# Design review: an antibody Fv against a MoaD family protein

Target, a MoaD family protein from Eubacterium: MITVKYFGALRALTGTAQESLEAANIKEVLAKIKAAHGKEAAAKAKRCLILLNSDNVNLHNGMRTGLKPSDVVTFVPVCAGG

Starting Fv: VH: QVQLQQSGAELVKPGASVKLSCKASGYTFTRYYIYWVKQRPGQGLEWIGEIDPRDGKTNFNEKFKSKATLTVDKSSSTAYMQLSSLTSEDSAVYYCTRGFQFAYWGQGTLVTVSA VL: DIQMTQSPASLSVSVGETVTITCRASENSDDPMAWYQQKQGKSPQLLVYAKNLLMDGVPSRFSGSGSGTQYSLKINSLQSEDFGSYYCQHSDDDSTTFGGGTKLEIK

The two are predicted to dock like this:
């Protein structure tokens, strides 16, 4: 089990600030968000800053970043337009 | 600390092959893809391809599919790139990197192809 | 694959000036963008990842921005240590593409 934390509009779209999931990598987390919370939540999550234990996943393997039990995946919305 | 230590410079003849190494330390080797990048003298950066050390799965820039072969040795935490049928166009510095956005770079290996 | 068109190819500027380097992607994507600095005879170094995040130790005078097809690296109040080559990068799970590079030289 891993912990997923939501910030910003994702809290409203998912109805929670965090939840537990079983997932082997970030792609699977996004797929489970889609299944549980719908397309809009998953699309928004994909465009967030995605952190694995405080590190941006783009410094790991991106969406292919592997997860271990007790890992924390955090979705932080970003401002549009850079 | 994460380190990628590359093998030494190579001087090779056209038509030959060369095998470059990239020894990883300071992290769990099988958890991170290794990427390879080419830079010809005075030129920009070109992505060659990538390998997943866990299962050896690769993706290549189409330009390099017939030129480069990527392998790993898990027991020595070492990634390899073999370049075949060398021509002067293959004279370059070759880097290995780690991270989806390349946060860690090896020091580079100079390959010179000379008759 | 997305093509990255980086401009300018070279730029001659003085210390203290503000510099903007651009990359245009051949199509829209949500994929991350990165910027690298390479000094003569050295390996490239990651400056900016995920479009606009600075690597630890990168001075705040550097900033990345952009979306869709237009991306920029801005260097405010250029310092002597900032001269070198700069490259943008687009990445997805299948491929990585670099821009052609920008050589930043002292005037």
């Amino acid at each position: 089990m891993i912990t997923v934390k939501y910030f910003g509009a994702l809290r409203a779209l998912t109805g929670t600030a965090q939840e537990s999931l079983e997932a082997a990598n970030i792609k699977e987390v996004l797929a489970k968000i889609k299944a549980a919370h719908g397309k809009e939540a998953a699309a928004k999550a994909k465009r967030c800053l995605i952190l694995l234990n405080s590190d941006n996943v783009n410094l790991h393997n991106g969406m292919r970043t592997g997860l271990k039990p007790s890992d924390v995946v955090t979705f932080v919305p970003v401002c549009a337009g850079g | 600390q994460v380190q990628l230590q590359q093998s030494g410079a190579e001087l090779v003849k056209p038509g030959a092959s060369v095998k470059l190494s990239c020894k990883a330390s300071g992290y769990t080797f099988t958890r991170y893809y290794i990427y390879w990048v080419k830079q010809r003298p005075g030129q920009g950066l070109e992505w060659i391809g990538e390998i997943d050390p866990r299962d050896g799965k690769t993706n290549f820039n189409e330009k390099f599919k017939s030129k480069a072969t990527l392998t790993v040795d898990k027991s020595s935490s070492t990634a390899y790139m073999q370049l075949s049928s060398l021509t002067s166009e293959d004279s370059a510095v070759y880097y290995c990197t780690r991270g989806f956005q390349f946060a860690y770079w090896g020091q580079g290996t100079l390959v010179t192809v000379s008759a | 694959d997305i093509q990255m068109t980086q401009s300018p190819a070279s730029l001659s500027v003085s210390v203290g000036e503000t510099v903007t380097i651009t990359c245009r992607a051949s199509e829209n994507s949500d994929d991350p963008m990165a910027w690298y600095q390479q000094k003569q005879g050295k390996s490239p170094q990651l400056l900016v990842y995920a479009k606009n995040l600075l690597m630890d130790g990168v001075p705040s005078r550097f900033s990345g921005s952009g979306s869709g097809t237009q991306y920029s690296l801005k260097i405010n109040s250029l310092q002597s240590e900032d001269f070198g080559s700069y490259y943008c990068q687009h990445s997805d799970d299948d491929s990585t593409t670099f821009g052609g590079g920008t050589k930043l030289e002292i005037k």

The site centres on target residues N56 to R64, where a short helix, N58 to N61, runs into a loop. Target K27, R47 and L49 also take part. Numbering is sequential along each chain, and binder residues are marked heavy or light.

In the starting design, heavy R31, Y32 and Y33 of CDR-H1 meet target H60 and N61, while heavy F100 and Q101 of CDR-H3 hydrogen-bond to the helix backbone. Heavy E50 and light D93 form salt bridges with target R64, and light Y49 and M55 rest against target L59. Nothing here is measured: all structures and effects on binding are a model's predictions.

## The heavy chain along the helix and loop

Round 1 substitutes Y to I at heavy position 33 and F to N at heavy position 100. Predicted affinity falls, so the starting design remains the incumbent, the best so far. Heavy I33 keeps the tyrosine's contacts with target N61 and R64. Heavy N100 trades a backbone-to-backbone bond with target N58 for another hydrogen bond to that residue, and light D93 loses its salt bridge to target R64. Either substitution could be responsible.

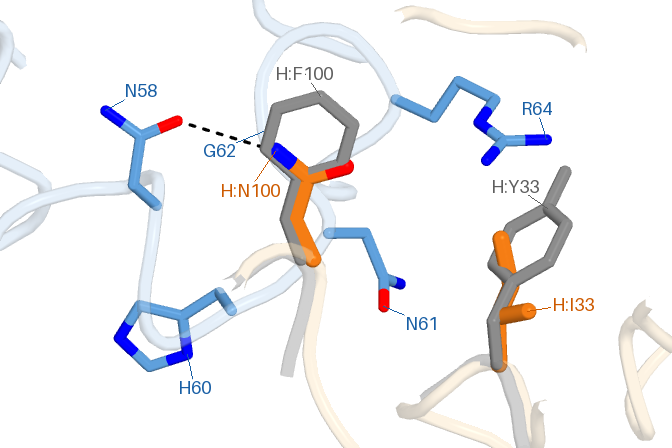
Y to I at heavy 33 and F to N at heavy 100 near target N58, N61 and R64, with old side chains gray, new ones orange and target residues blue. Dashes in these pictures mark polar contacts in a single prediction; a bond that most other predictions lack is treated as absent in the text.

Round 2 changes Y to F at both heavy positions 32 and 35. Predicted affinity holds about level, and the incumbent stays. Heavy F32 gives up a hydrogen bond to target H60 but still lies against it, which suggests the hydroxyl is dispensable. Either ring at heavy 35 only grazes target R64.

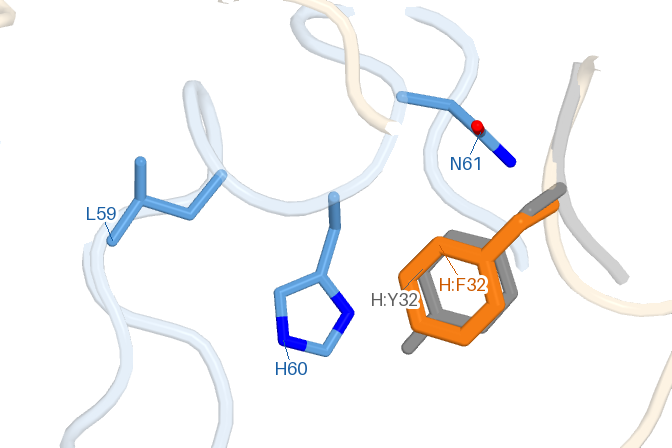
Y to F at heavy 32, beside target L59, H60 and N61.

Round 3 makes Y to K at heavy position 35. The variant is more likely to bind, by the model, and becomes the incumbent. The lysine replaces a marginal contact with a positive charge near target R64, itself positive, and light D93 loses its salt bridge to that arginine. Both changes look unfavorable, so the contacts do not explain the gain.

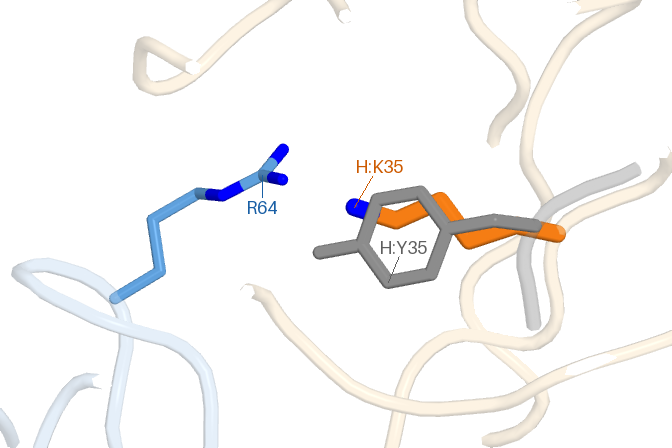
Y to K at heavy 35, beside target R64.

## The light chain loops and CDR-H1

Round 4 substitutes P to F at light position 32, and predicted affinity falls. The proline sits against target N58, whereas the phenylalanine meets target M63 instead. The cost may come from leaving the helix or from losing proline's restraint on the loop.

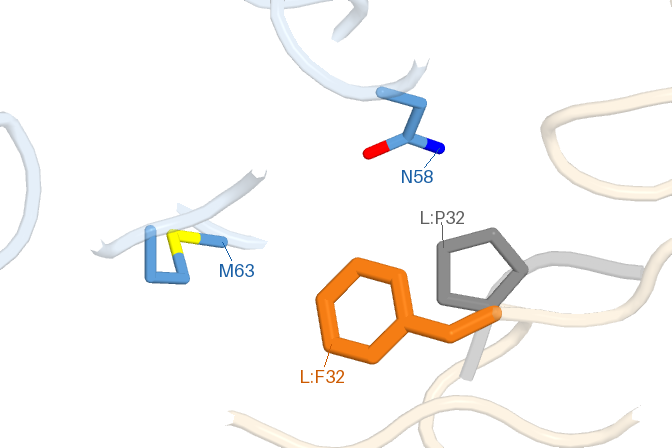
P to F at light 32, with target N58 and M63.

Round 5 pairs R to S at heavy position 31 with Y to F at heavy position 32. Predicted affinity rises, and both join heavy K35 in the incumbent. The serine keeps the backbone hydrogen bond to target N61 while removing a positive charge near target K68. The phenylalanine again contacts target H60 without a hydrogen bond. Relief of repulsion is a plausible reason, though neither substitution is tested alone.

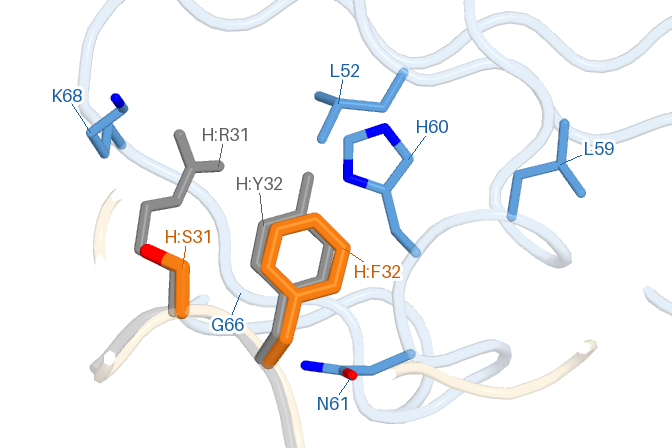
R to S at heavy 31 and Y to F at heavy 32, with target H60, N61 and K68.

Round 6 changes D to W at light position 93, leaving the design less likely to bind, by the model. The backbone hydrogen bond to target R64 survives, but the packing against it and the salt bridge to target K27 disappear. An acid appears to suit this basic patch better than a bulky neutral ring.

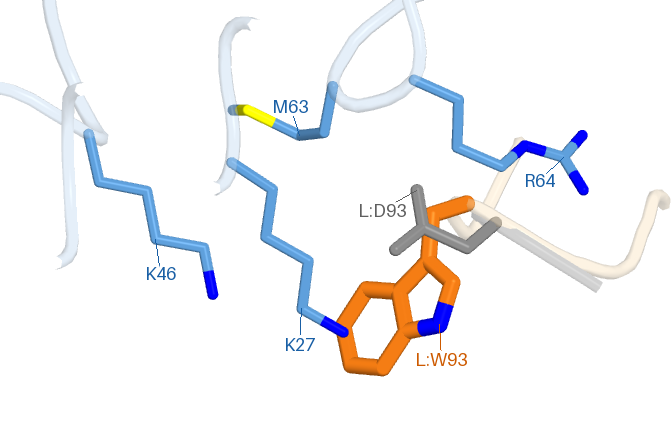
D to W at light 93, with target K27, M63 and R64.

## CDR-H3 and the residues around the helix

Round 7 combines G to Q at heavy position 99 with P to Y at light position 32. Predicted affinity falls sharply. In the incumbent, the glycine just brushes target H60 and N61, and the proline contacts target N58. The model cannot place the variant reliably, so its contacts are unknown. Crowding where glycine had no side chain is one possibility.

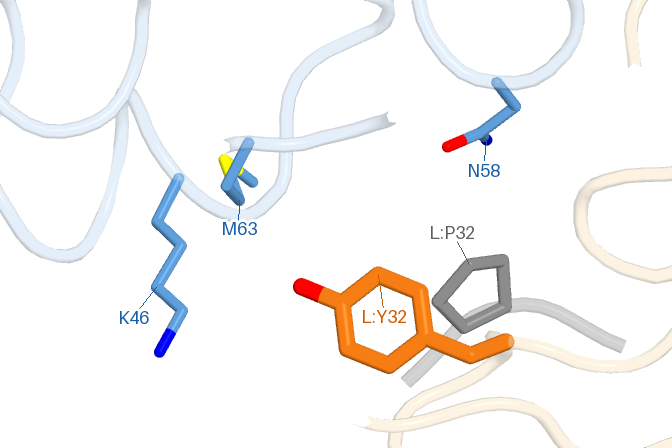
P to Y at light 32, overlaid on the incumbent's pose near target K46, N58 and M63.

Round 8 tests Y to I at heavy position 33 alone. The design is about as likely to bind, by the model, and the tyrosine stays. Isoleucine preserves the backbone bond to target N61 and the packing on target N61 and R64, so a ring seems unnecessary. This points toward heavy N100 as the liability in round 1, although the background has since changed.

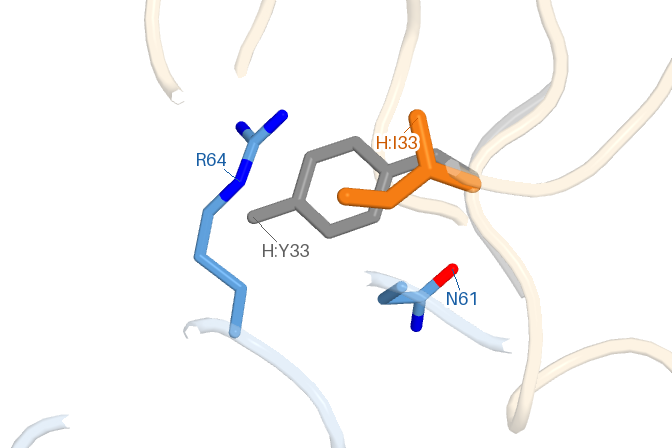
Y to I at heavy 33, with target N61 and R64.

Round 9 makes Y to D at heavy position 33 and G to Y at heavy position 99. By the model, binding becomes far less likely. No trustworthy pose shows what happens to the old contacts with target H60, N61 and R64. As in round 7, the glycine is replaced, but a second substitution again prevents assigning blame.

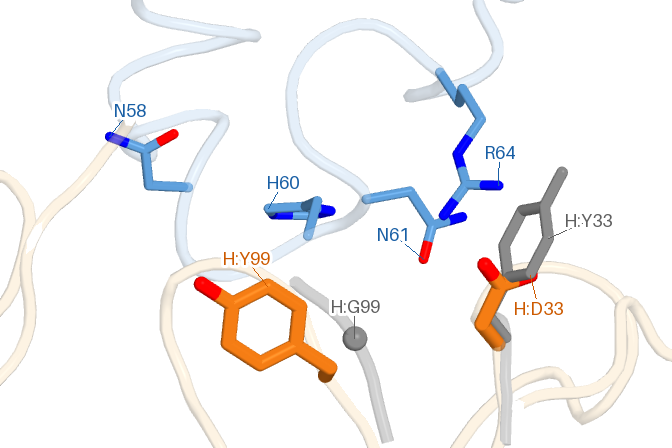
Y to D at heavy 33 and G to Y at heavy 99, overlaid on the incumbent's pose near target H60, N61 and R64.

Round 10 substitutes F to P at heavy position 100 and Y to E at light position 49, and predicted affinity drops steeply. The new geometry is uncertain. Heavy F100 bonds to the backbone of target H60, and proline, with its constrained backbone and no amide hydrogen, could disturb that arrangement. Glutamate would put a charge where light Y49 covers target N56 and the hydrophobic L59.

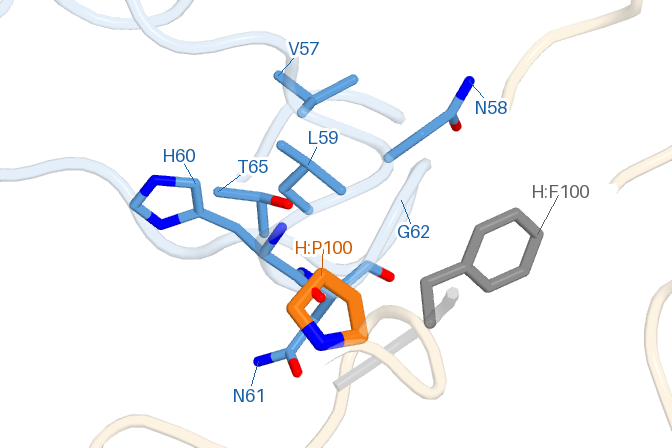
F to P at heavy 100, overlaid on the incumbent's pose near target N58, H60, N61 and G62.

## The heavy chain rings at target H60, N61 and R64

Round 11 changes Y to R at heavy position 33. Predicted affinity falls a long way. The arginine keeps the backbone bond to target N61 but no longer packs there, and it brings positive charge close to target R64. Contacts around that target residue rearrange: it gains a salt bridge with light D94, and loses its packing with light D93 and its proximity to heavy K35. Repulsion and lost packing probably outweigh the new bridge.

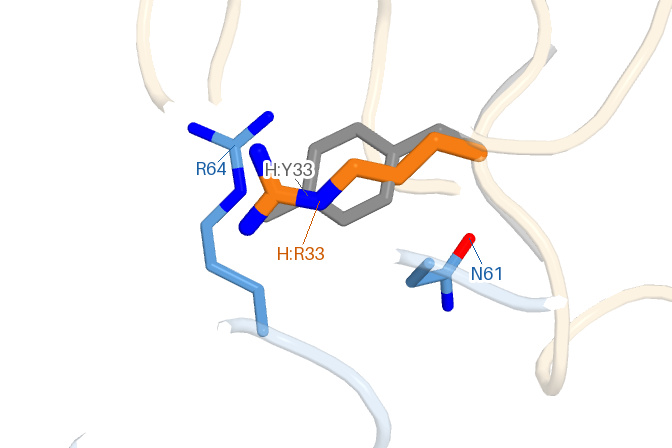
Y to R at heavy 33, with target N61 and R64.

Round 12 tries F to W at heavy position 100, and the model finds binding less likely. Tryptophan retains the packing on target N58, N61 and G62 and the backbone bond with target H60. Light D93, however, stops packing against target R64, hinting that the larger ring shifts the fit nearby.

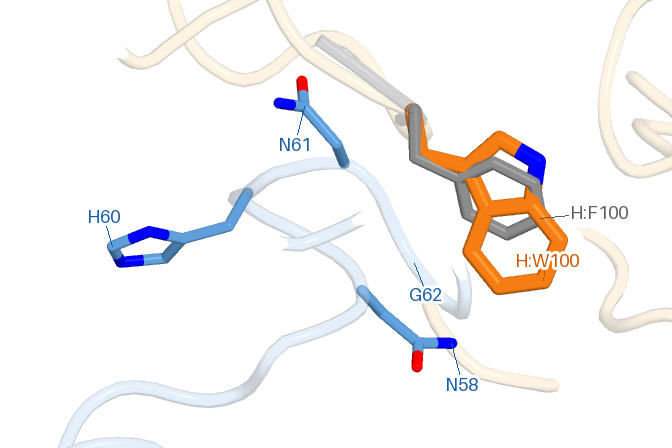
F to W at heavy 100, with target N58, H60, N61 and G62.

Round 13 joins F to H at heavy position 32 with Y to M at heavy position 33. Predicted affinity declines. Histidine adds a hydrogen bond to target H60, while methionine keeps the backbone bond to target N61 but loses the packing on target N61 and R64. That packing may matter more than the added bond, though the two effects are not separated.

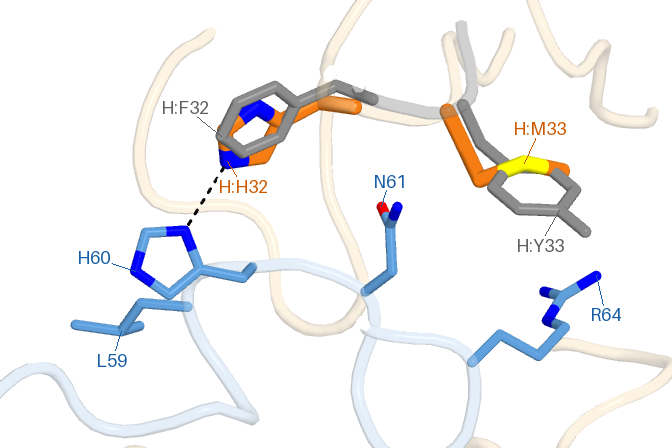
F to H at heavy 32 and Y to M at heavy 33, with target H60, N61 and R64.

## Both chains at target R64

Round 14 substitutes D to E at light position 93, with little change in predicted affinity, so the aspartate is retained. Glutamate preserves the salt bridge to target K27 and the contacts with target R64, and adds packing against the lysine. Taken with round 6, this suggests that charge matters more than the acid's length.

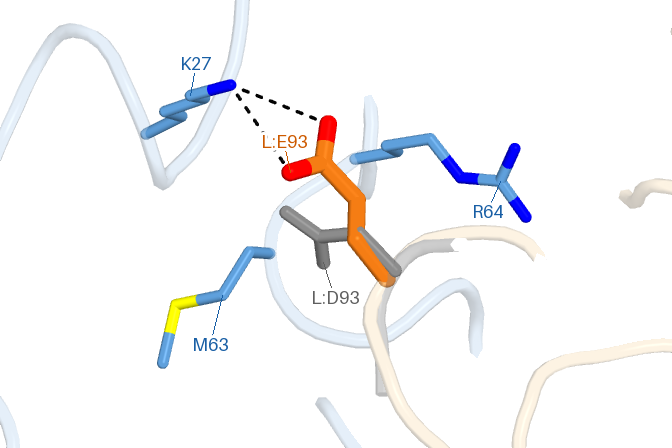
D to E at light 93, with target K27, M63 and R64.

Round 15 makes Y to F at heavy position 33. Predicted affinity is essentially unmoved, and the incumbent stands. The contacts with target N61 and R64 persist, including the backbone hydrogen bond, so the hydroxyl seems to add little.

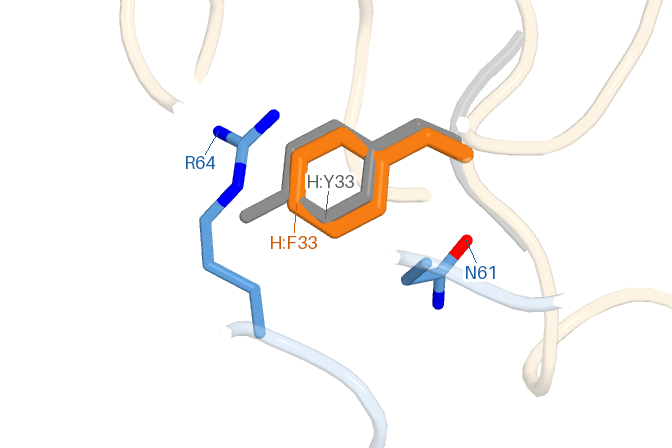
Y to F at heavy 33, with target N61 and R64.

## CDR-H1 and CDR-H3 against the helix

Round 16 combines F to R at heavy position 32 with F to I at heavy position 100. The variant is much less likely to bind, by the model. Arginine still packs against target H60 and adds hydrogen bonds to it and to the backbone of target L59. Isoleucine keeps the contacts of heavy F100. The contacts leave the loss unexplained, though partly burying a charge can cost more than hydrogen bonds repay.

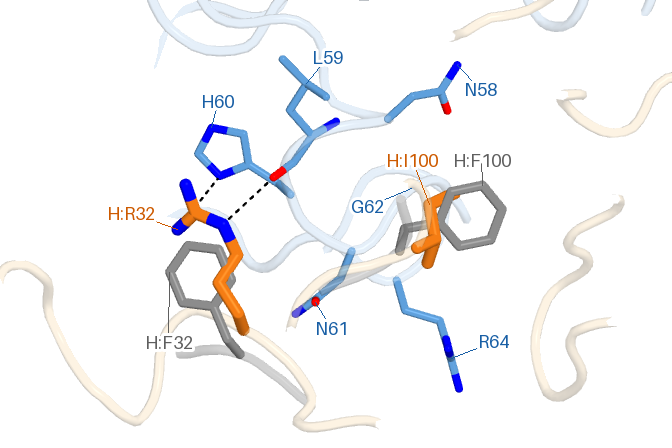
F to R at heavy 32 and F to I at heavy 100, with target N58, L59, H60 and N61.

Round 17 changes S to N at heavy position 31 and Y to K at heavy position 33, and a large fall in predicted affinity follows. Both keep their backbone bonds to target N61, but lysine loses the tyrosine's packing and sets a positive charge near target R64. That arginine loses its salt bridge with heavy E50, its backbone bond with light D93 and its proximity to heavy K35. The parallel with round 11 makes the new lysine the likelier cause.

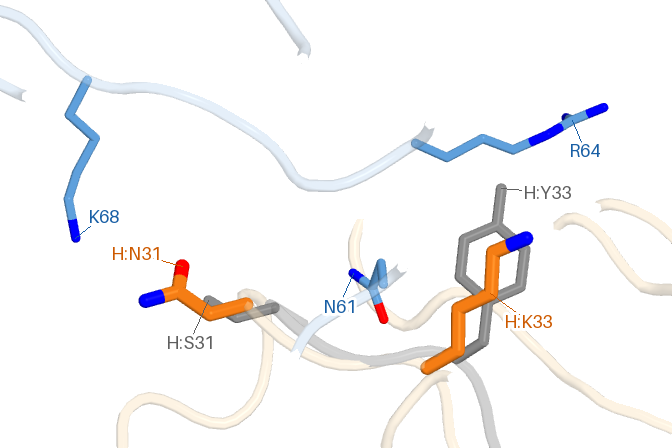
S to N at heavy 31 and Y to K at heavy 33, with target N61, R64 and K68.

Round 18 substitutes F to T at heavy position 32. Predicted affinity falls heavily. The small threonine loses contact with target H60 and only skims target N61. Because the substitution stands alone, it is good evidence that the model values packing against this histidine.

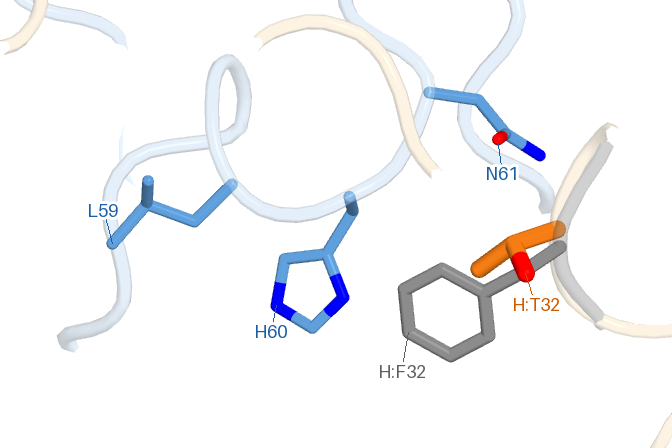
F to T at heavy 32, with target L59, H60 and N61.

## The whole interface

The best design is the incumbent from round 5. It carries R to S at heavy position 31, Y to F at heavy position 32 and Y to K at heavy position 35. Its predicted affinity exceeds that of the start, and its interface is modelled with confidence.

Final Fv: VH: QVQLQQSGAELVKPGASVKLSCKASGYTFTSFYIKWVKQRPGQGLEWIGEIDPRDGKTNFNEKFKSKATLTVDKSSSTAYMQLSSLTSEDSAVYYCTRGFQFAYWGQGTLVTVSA VL: DIQMTQSPASLSVSVGETVTITCRASENSDDPMAWYQQKQGKSPQLLVYAKNLLMDGVPSRFSGSGSGTQYSLKINSLQSEDFGSYYCQHSDDDSTTFGGGTKLEIK

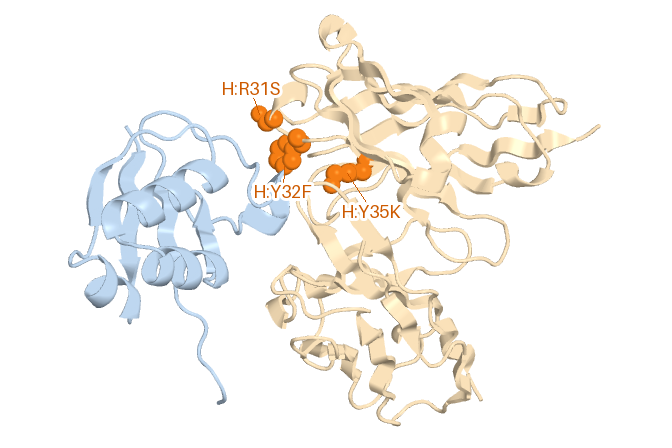
The final complex, with the target pale blue, the binder pale orange and side chains that differ from the start as orange spheres.

The predictions favor a binder that covers the target's short helix with uncharged, largely hydrophobic side chains. That means phenylalanine or tyrosine at heavy 32 against target H60, and tyrosine, phenylalanine or isoleucine at heavy 33 against target N61 and R64. At heavy 100, phenylalanine is preferred to tryptophan. Acids meet the basic residues alongside: heavy E50, never varied, pairs with target R64, and either aspartate or glutamate at light 93 pairs with target K27. The favored design also has a neutral serine at heavy 31, proline at light 32 and lysine at heavy 35, whose benefit remains unexplained.

The predictions argue against a positive charge at heavy 33, a small side chain such as threonine at heavy 32, and bulky rings at light 32 or light 93. Glycine is the safer choice at heavy 99, although that evidence comes only from paired substitutions.